The target is the GlcG protein from Gammaproteobacteria.

Target sequence: MTIVIVDDGGHPLALERLDGCAPSAAYIATEKARTSALGRRESKGYEDMVNGGRFAFLSAPLLTSLEGGVPIVHDGQVIGAIGVSGVKAEQDAQVAKAGAQCLK

Starting minibinder sequence: SERRERYAERLRDIFRRALEVGGGSRRAVRLALRAILVLIFIAAFAFLGEPPGFEDRIEDRIERLERRLEEAEQ

A model of the two together, with the target as the first chain:
Amino acid sequence: MTIVIVDDGGHPLALERLDGCAPSAAYIATEKARTSALGRRESKGYEDMVNGGRFAFLSAPLLTSLEGGVPIVHDGQVIGAIGVSGVKAEQDAQVAKAGAQCLK
Amino acid sequence: SERRERYAERLRDIFRRALEVGGGSRRAVRLALRAILVLIFIAAFAFLGEPPGFEDRIEDRIERLERRLEEAEQ
């Protein structure tokens, strides 16, 4: 599993790659974090759009329509985002949400 | 576990205090987001199993963040 934190502009602040994580997961976690930061929402929303038939959304720049990105919100503002990849998509999202829930 | 809860409380405290000191500054946000990273790291290893030396690594990261926070508050 790889965990990425980005700022509100989608620029990486930290990346933790755990042993045995596939190389692709490091890139994918980064994309999920950027997507969530730029979109001000969970990246799952974009995956749902594409899976629902809005294939033209795949042409949107800098947005990767894969579940596993979660925004970090403070005082109603997105201050950064989390991206997780390298295990099952459900567990990726749960780990990302655990970080965001520490703020409540 | 009780220990994970104690780590989580320390990290939440760092997050809140970092944002109080710096508001929206890049330095304050970076410090706050690094605390979140450690929380996620703890959560990930709760699912995957903790490797040898995990507790020492977590304690060291939290202490470094606490030190940076104290410096920022002065």

Every structure and every effect on binding described here was predicted by computation, not measured.

## Variant 1: R12M/L33P

The double mutation R12M/L33P came out far behind the starting design in the prediction. Binder R12 had touched target C102, while L33, in helix 2, had nestled among target I5, L13, I72 and I79. The variant could not be placed reliably on the target. Proline probably disturbed both the helix and this hydrophobic packing, although its effect was not separated from that of R12M.

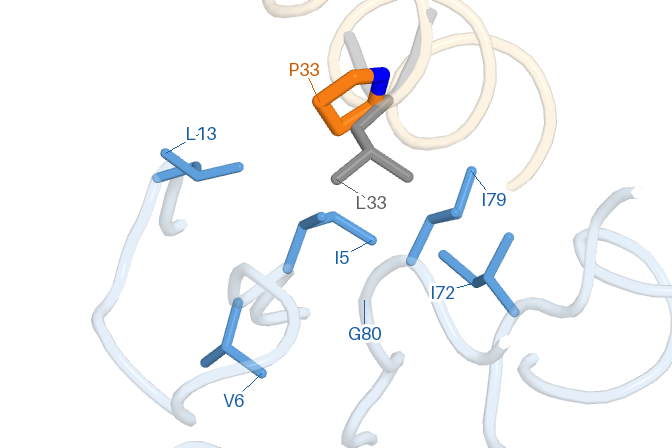
L33P is overlaid on the earlier pose near target I5, L13, I72 and I79, with the old side chain gray, the new one orange and target residues blue. These views use one predicted model apiece and draw its polar contacts as dashes; only those that persist from model to model count as bonds in the text.

## Variant 2: L33F/R61K

L33F/R61K left predicted binding about the same, so the starting design remained the current lead. F33 met the same target residues as the leucine, suggesting room for a larger hydrophobic group. In helix 3, K61 did not keep the arginine's salt bridge to target E16, yet the pair carried no evident net cost.

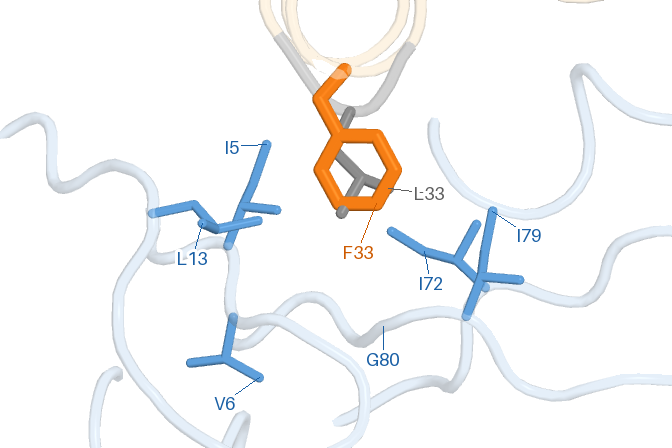
L33F is shown among target I5, L13, I72 and I79.

## Variant 3: L19T

The calculation disfavored L19T. The helix 1 leucine had rested against target H74, and with threonine the binder's placement became uncertain. A shorter, more polar side chain branched at its β-carbon may cover the histidine ring poorly, and it is also less suited to a helix.

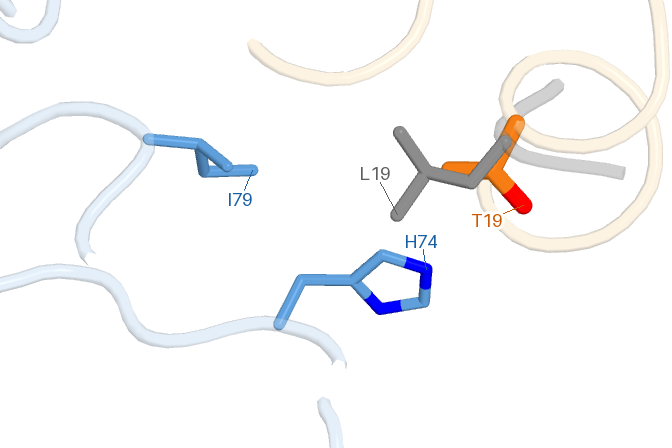
L19T appears beside target H74 and I79.

## Variant 4: F45A

F45A was neutral in the prediction and was not kept. Removing the ring from helix 2 ended its contact with target L18. Among shifts elsewhere, binder I36 reached target I72 and binder R57 formed a salt bridge with target E16. Either the ring contributed little or the new contacts made up for it.

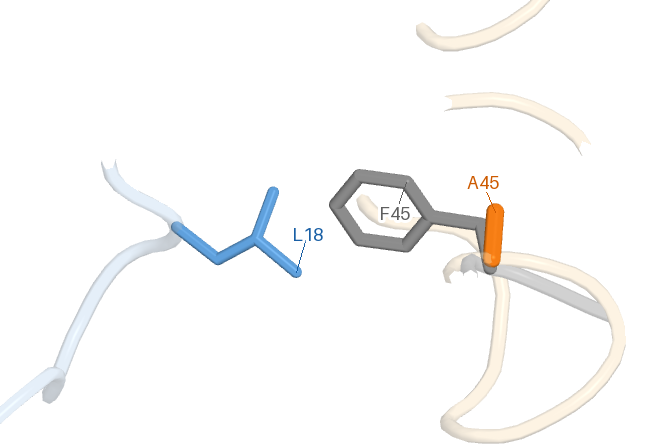
F45A is shown with target L18.

## Variant 5: F15I

F15I was predicted to strengthen binding, and this variant became the current lead. The helix 1 phenylalanine had lain against target I79 and L103, whereas isoleucine only grazed target C102 and L103. Binder R12 lost target C102, but in helix 2, V29, I36 and L37 gained target I79, I72 and A14, respectively. The smaller side chain may have let the neighboring helix settle more closely onto the target's strands.

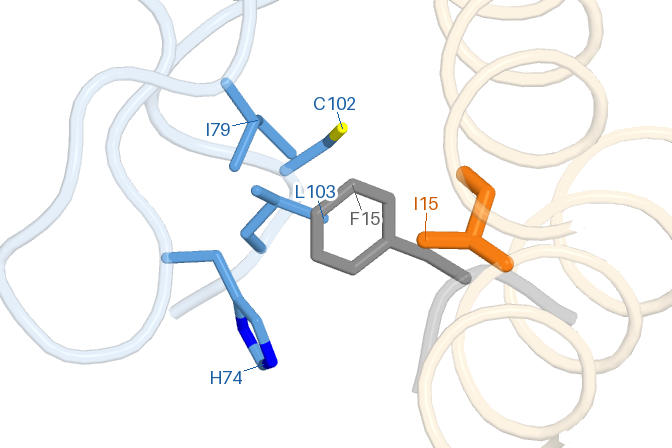
F15I is drawn with target H74, I79, C102 and L103.

## Variant 6: L19Y

With L19Y, the binder fell behind the current lead in the prediction. Tyrosine still touched target H74, but binder R34 lost its hydrogen bond to the backbone of target L13, and binder L37 parted from target A14. The bulky ring may have shifted the binder enough to loosen these more distant contacts.

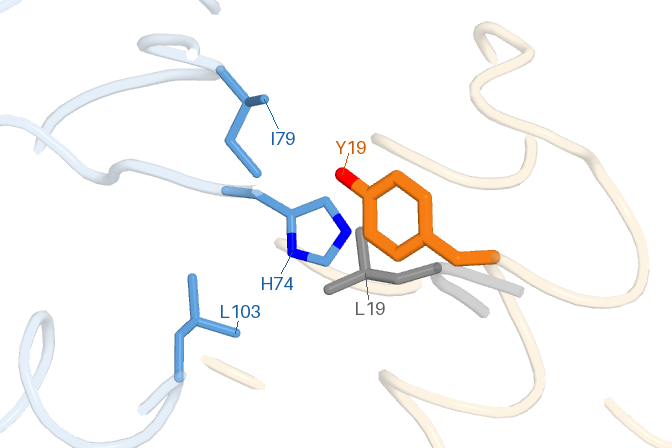
L19Y appears near target H74, I79 and L103.

## Variant 7: V29I

V29I made no appreciable difference to predicted binding and was set aside. Both side chains reached from helix 2 to target I79, and the extra methyl group found no new partner.

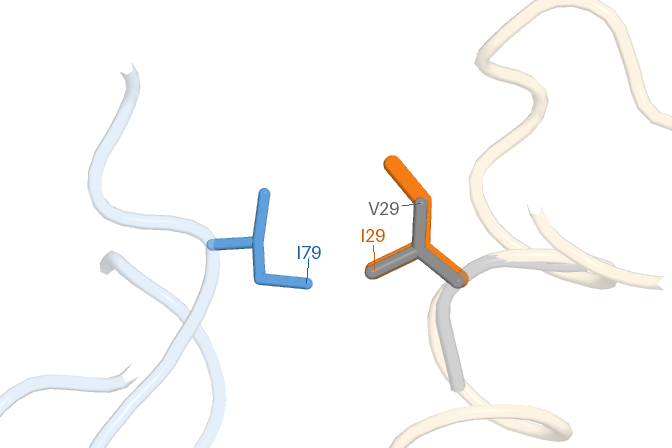
V29I is shown beside target I79.

## Variant 8: I40A

The calculation strongly favored I40A, which joined F15I in the current lead. In helix 2, isoleucine had contacted target I3, I82 and G99, while alanine kept only I3. Binder R12 gained target L103 as binder I36 lost it, and binder F47 gained target Q94.

A plausible reading is that isoleucine was too bulky where the target's strands meet its helix, and that alanine, also a better helix former, allowed a closer fit. A side chain can touch many neighbors because it is crowding them.

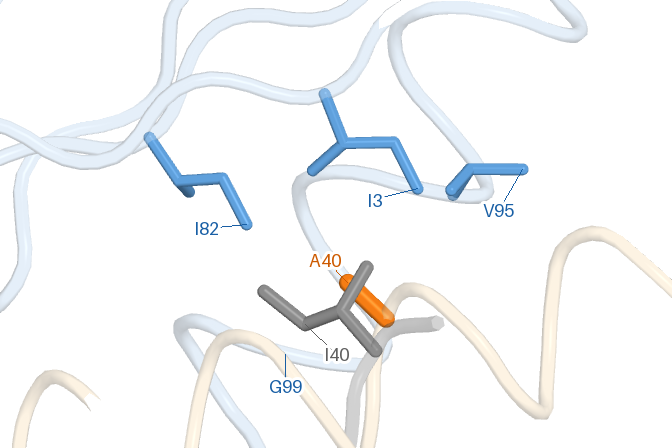
I40A is drawn with target I3, I82, V95 and G99.

## Variant 9: F47I

F47I came out level with the current lead in the prediction and was not retained. The helix 2 ring had leaned on target Q94 and V95, whereas isoleucine met Q91 on the same target helix. The exchange of packing partners was apparently an even one.

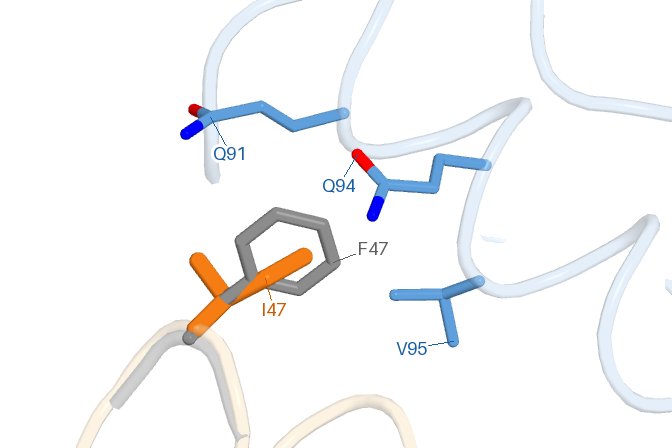
F47I appears alongside target Q91, Q94 and V95.

## Variant 10: V29R/R61K

Predicted binding was essentially unchanged by V29R/R61K, and neither mutation was kept. R29 preserved the valine's contact with target I79, presumably through its aliphatic stem. This time K61 maintained the salt bridge to target E16, and binder R57 joined it without a net benefit. Exposed charge pairs often yield little because water competes for them.

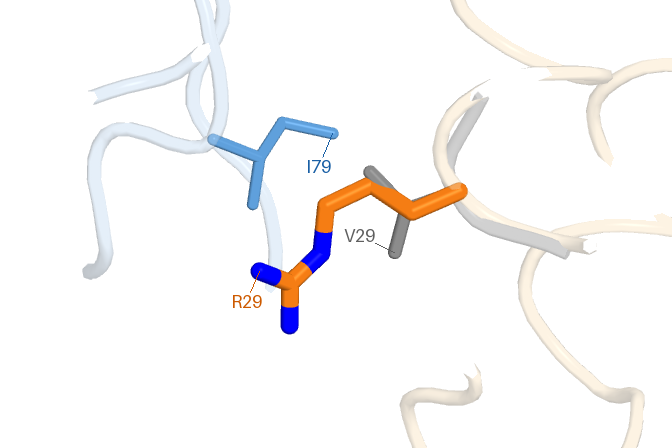
V29R is shown next to target I79.

## Variant 11: R12W/L37F

R12W/L37F was predicted to weaken binding. W12 kept the arginine's contact with target C102 but lost L103. Binder L37 had covered target I3, I5 and A14, and phenylalanine extended this footprint to V4, L15 and E16, while binder A40 lost target I3. The ring may have propped helix 2 away from the strands, though either mutation could have been responsible.

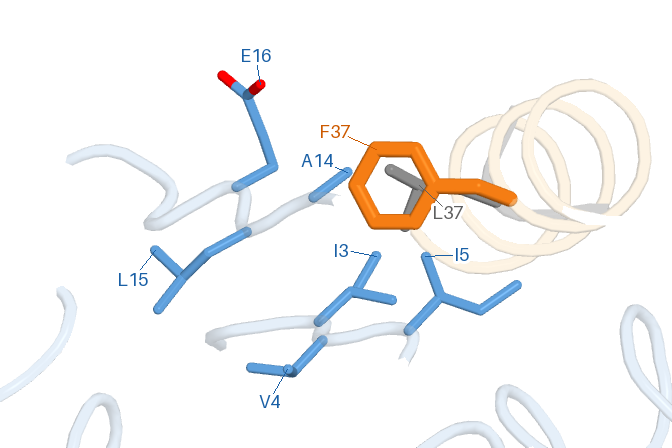
L37F is drawn with target I3, V4, I5, A14, L15 and E16.

## Variant 12: E70R

The calculation was indifferent to E70R, and the current lead stood. Neither residue at this helix 3 position made lasting contact with the target, which probably explains why reversing the charge mattered so little.

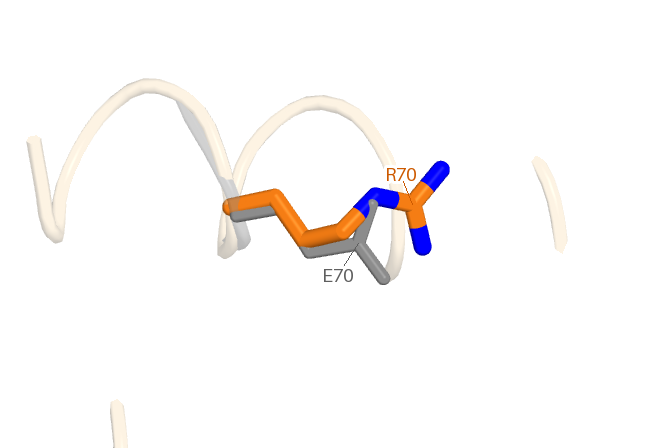
E70R is shown with no target residue close enough to draw.

## Variant 13: I36Q

I36Q neither strengthened nor weakened predicted binding and was not adopted. The helix 2 isoleucine had touched target I5, I72 and G99. Glutamine lay against target I72 and C102 and formed hydrogen bonds to the backbone of target G99 and A100. Those bonds may have just repaid the cost of placing an amide in hydrophobic surroundings.

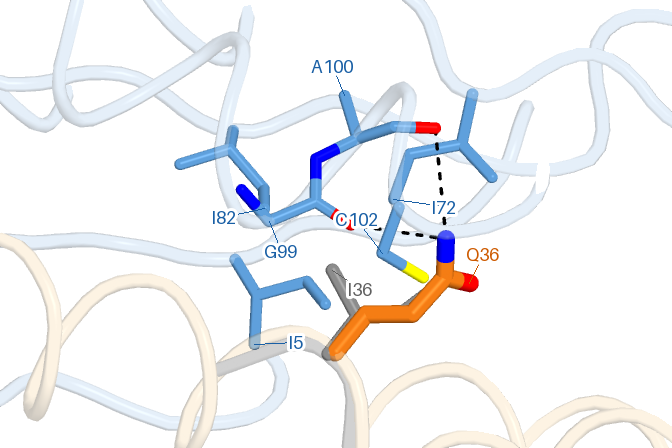
I36Q appears among target I5, I72, I82, G99, A100 and C102.

## Variant 14: L19I

L19I came out behind in the prediction. Contact with target H74 persisted, and nearby packing rearranged: binder I15 and I36 gained target C102, and target L103 met binder I36 but lost binder R12. These contacts alone did not explain the result. Together with the threonine and tyrosine variants, it suggested a preference for leucine's particular size and shape.

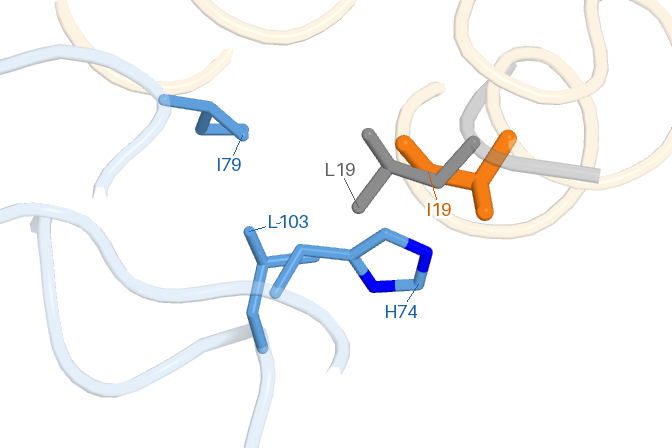
L19I is shown with target H74, I79 and L103.

## Variant 15: L39I/F47M

L39I/F47M came out ahead in the prediction, and both helix 2 mutations entered the current lead. I39 retained the leucine's contact with target C102 and added G99. M47 kept the ring's partners, target Q94 and V95, and also reached Q91, although binder A44 lost target M1. Broader coverage of the target helix, helped perhaps by methionine's flexibility, could account for the gain, but neither mutation was tested alone.

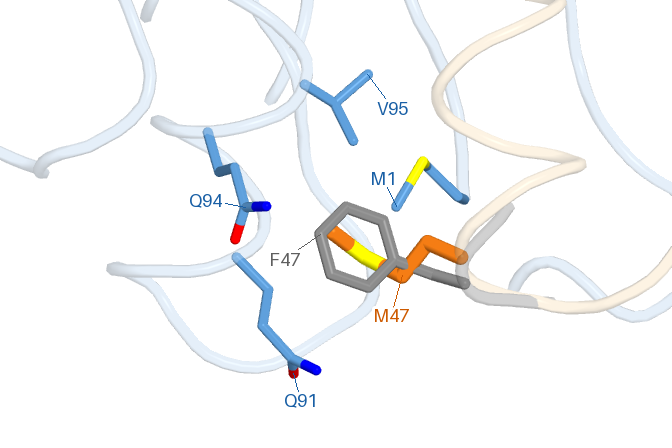
F47M is drawn with target M1, Q91, Q94 and V95.

## Variant 16: V29I

Tried again on the new current lead, V29I was once more neutral in the calculation and was left out. Isoleucine, like valine, touched only target I79, so the intervening mutations had apparently created no use for extra bulk here.

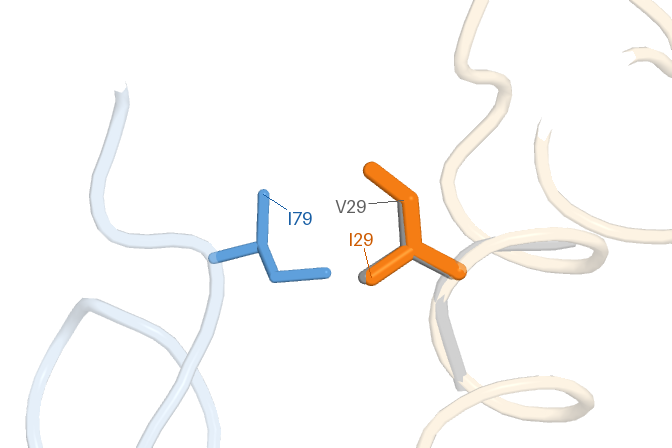
V29I appears next to target I79.

## Variant 17: R16F/R34S

R16F/R34S roughly tied with the current lead in the prediction and was not carried forward. In helix 1, F16 gave up the arginine's contact with target L103, and in helix 2, S34 lost the hydrogen bond to the backbone of target L13. Binder R30 and L33 also parted from target L13, and binder L37 from target A14. The contacts did not reveal why these losses were tolerated.

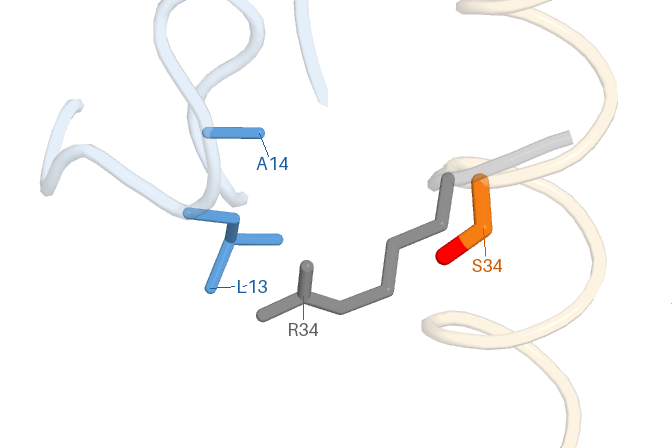
R34S is shown near target L13 and A14.

## Variant 18: I15V/M47G

I15V/M47G was disfavored by the calculation. V15 kept the isoleucine's contact with target L103 and added C102, but G47 surrendered target Q91, Q94 and V95. Binder R16 also lost target L103, and binder A44 replaced L48 against target M1. Lost packing and glycine's tendency to loosen a helix offer a likely explanation, although I15V may have contributed.

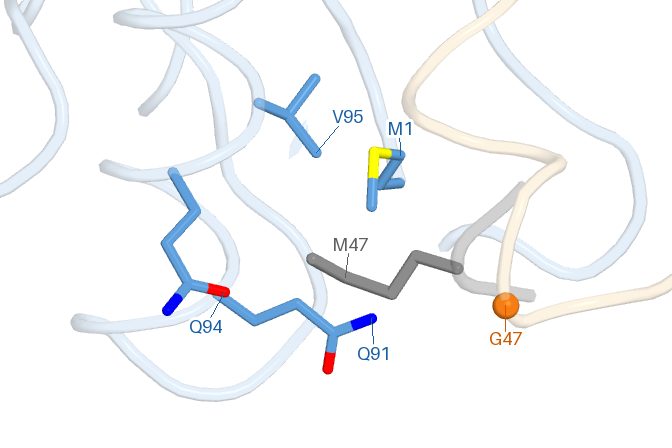
M47G is drawn with target M1, Q91, Q94 and V95.

## The final design and the target's preferences

The best design overall was variant 15, carrying F15I/L39I/I40A/F47M. It came out far ahead of the starting design in the prediction, with a confidently modelled interface.

Final sequence: SERRERYAERLRDIIRRALEVGGGSRRAVRLALRAILVIAFIAAFAMLGEPPGFEDRIEDRIERLERRLEEAEQ

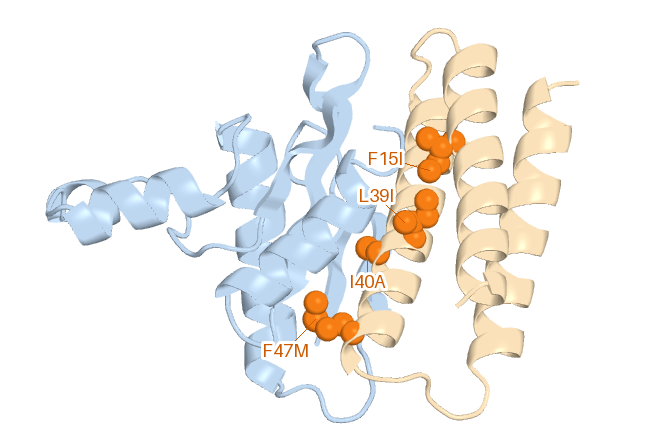
The whole final complex is shown with the target pale blue, the binder pale orange and the side chains that differ from the start as orange spheres.

The predictions favored a largely hydrophobic interface carried by binder helix 2. Its L33 and L37 lay on the target's strands around I3, I5, L13 and I72, while I36, I39 and M47 followed the target helix from C102 back to Q91. Helix 1 flanked them, placing I15 against target L103 and L19 against target H74.

Fit appeared to count for more than bulk. The clearest preferences on the binder were for small alanine over isoleucine at 40, isoleucine over phenylalanine at 15, and leucine over threonine, tyrosine or isoleucine at 19. Isoleucine at 39 and methionine at 47 were favored as a pair. Position 36 accepted a glutamine that could hydrogen-bond to the target backbone, and the mutations tried at 29, 45, 61 and 70 made little difference. On the weaker evidence of double mutations, the calculations also argued against proline at 33, an aromatic ring at 37 and glycine at 47.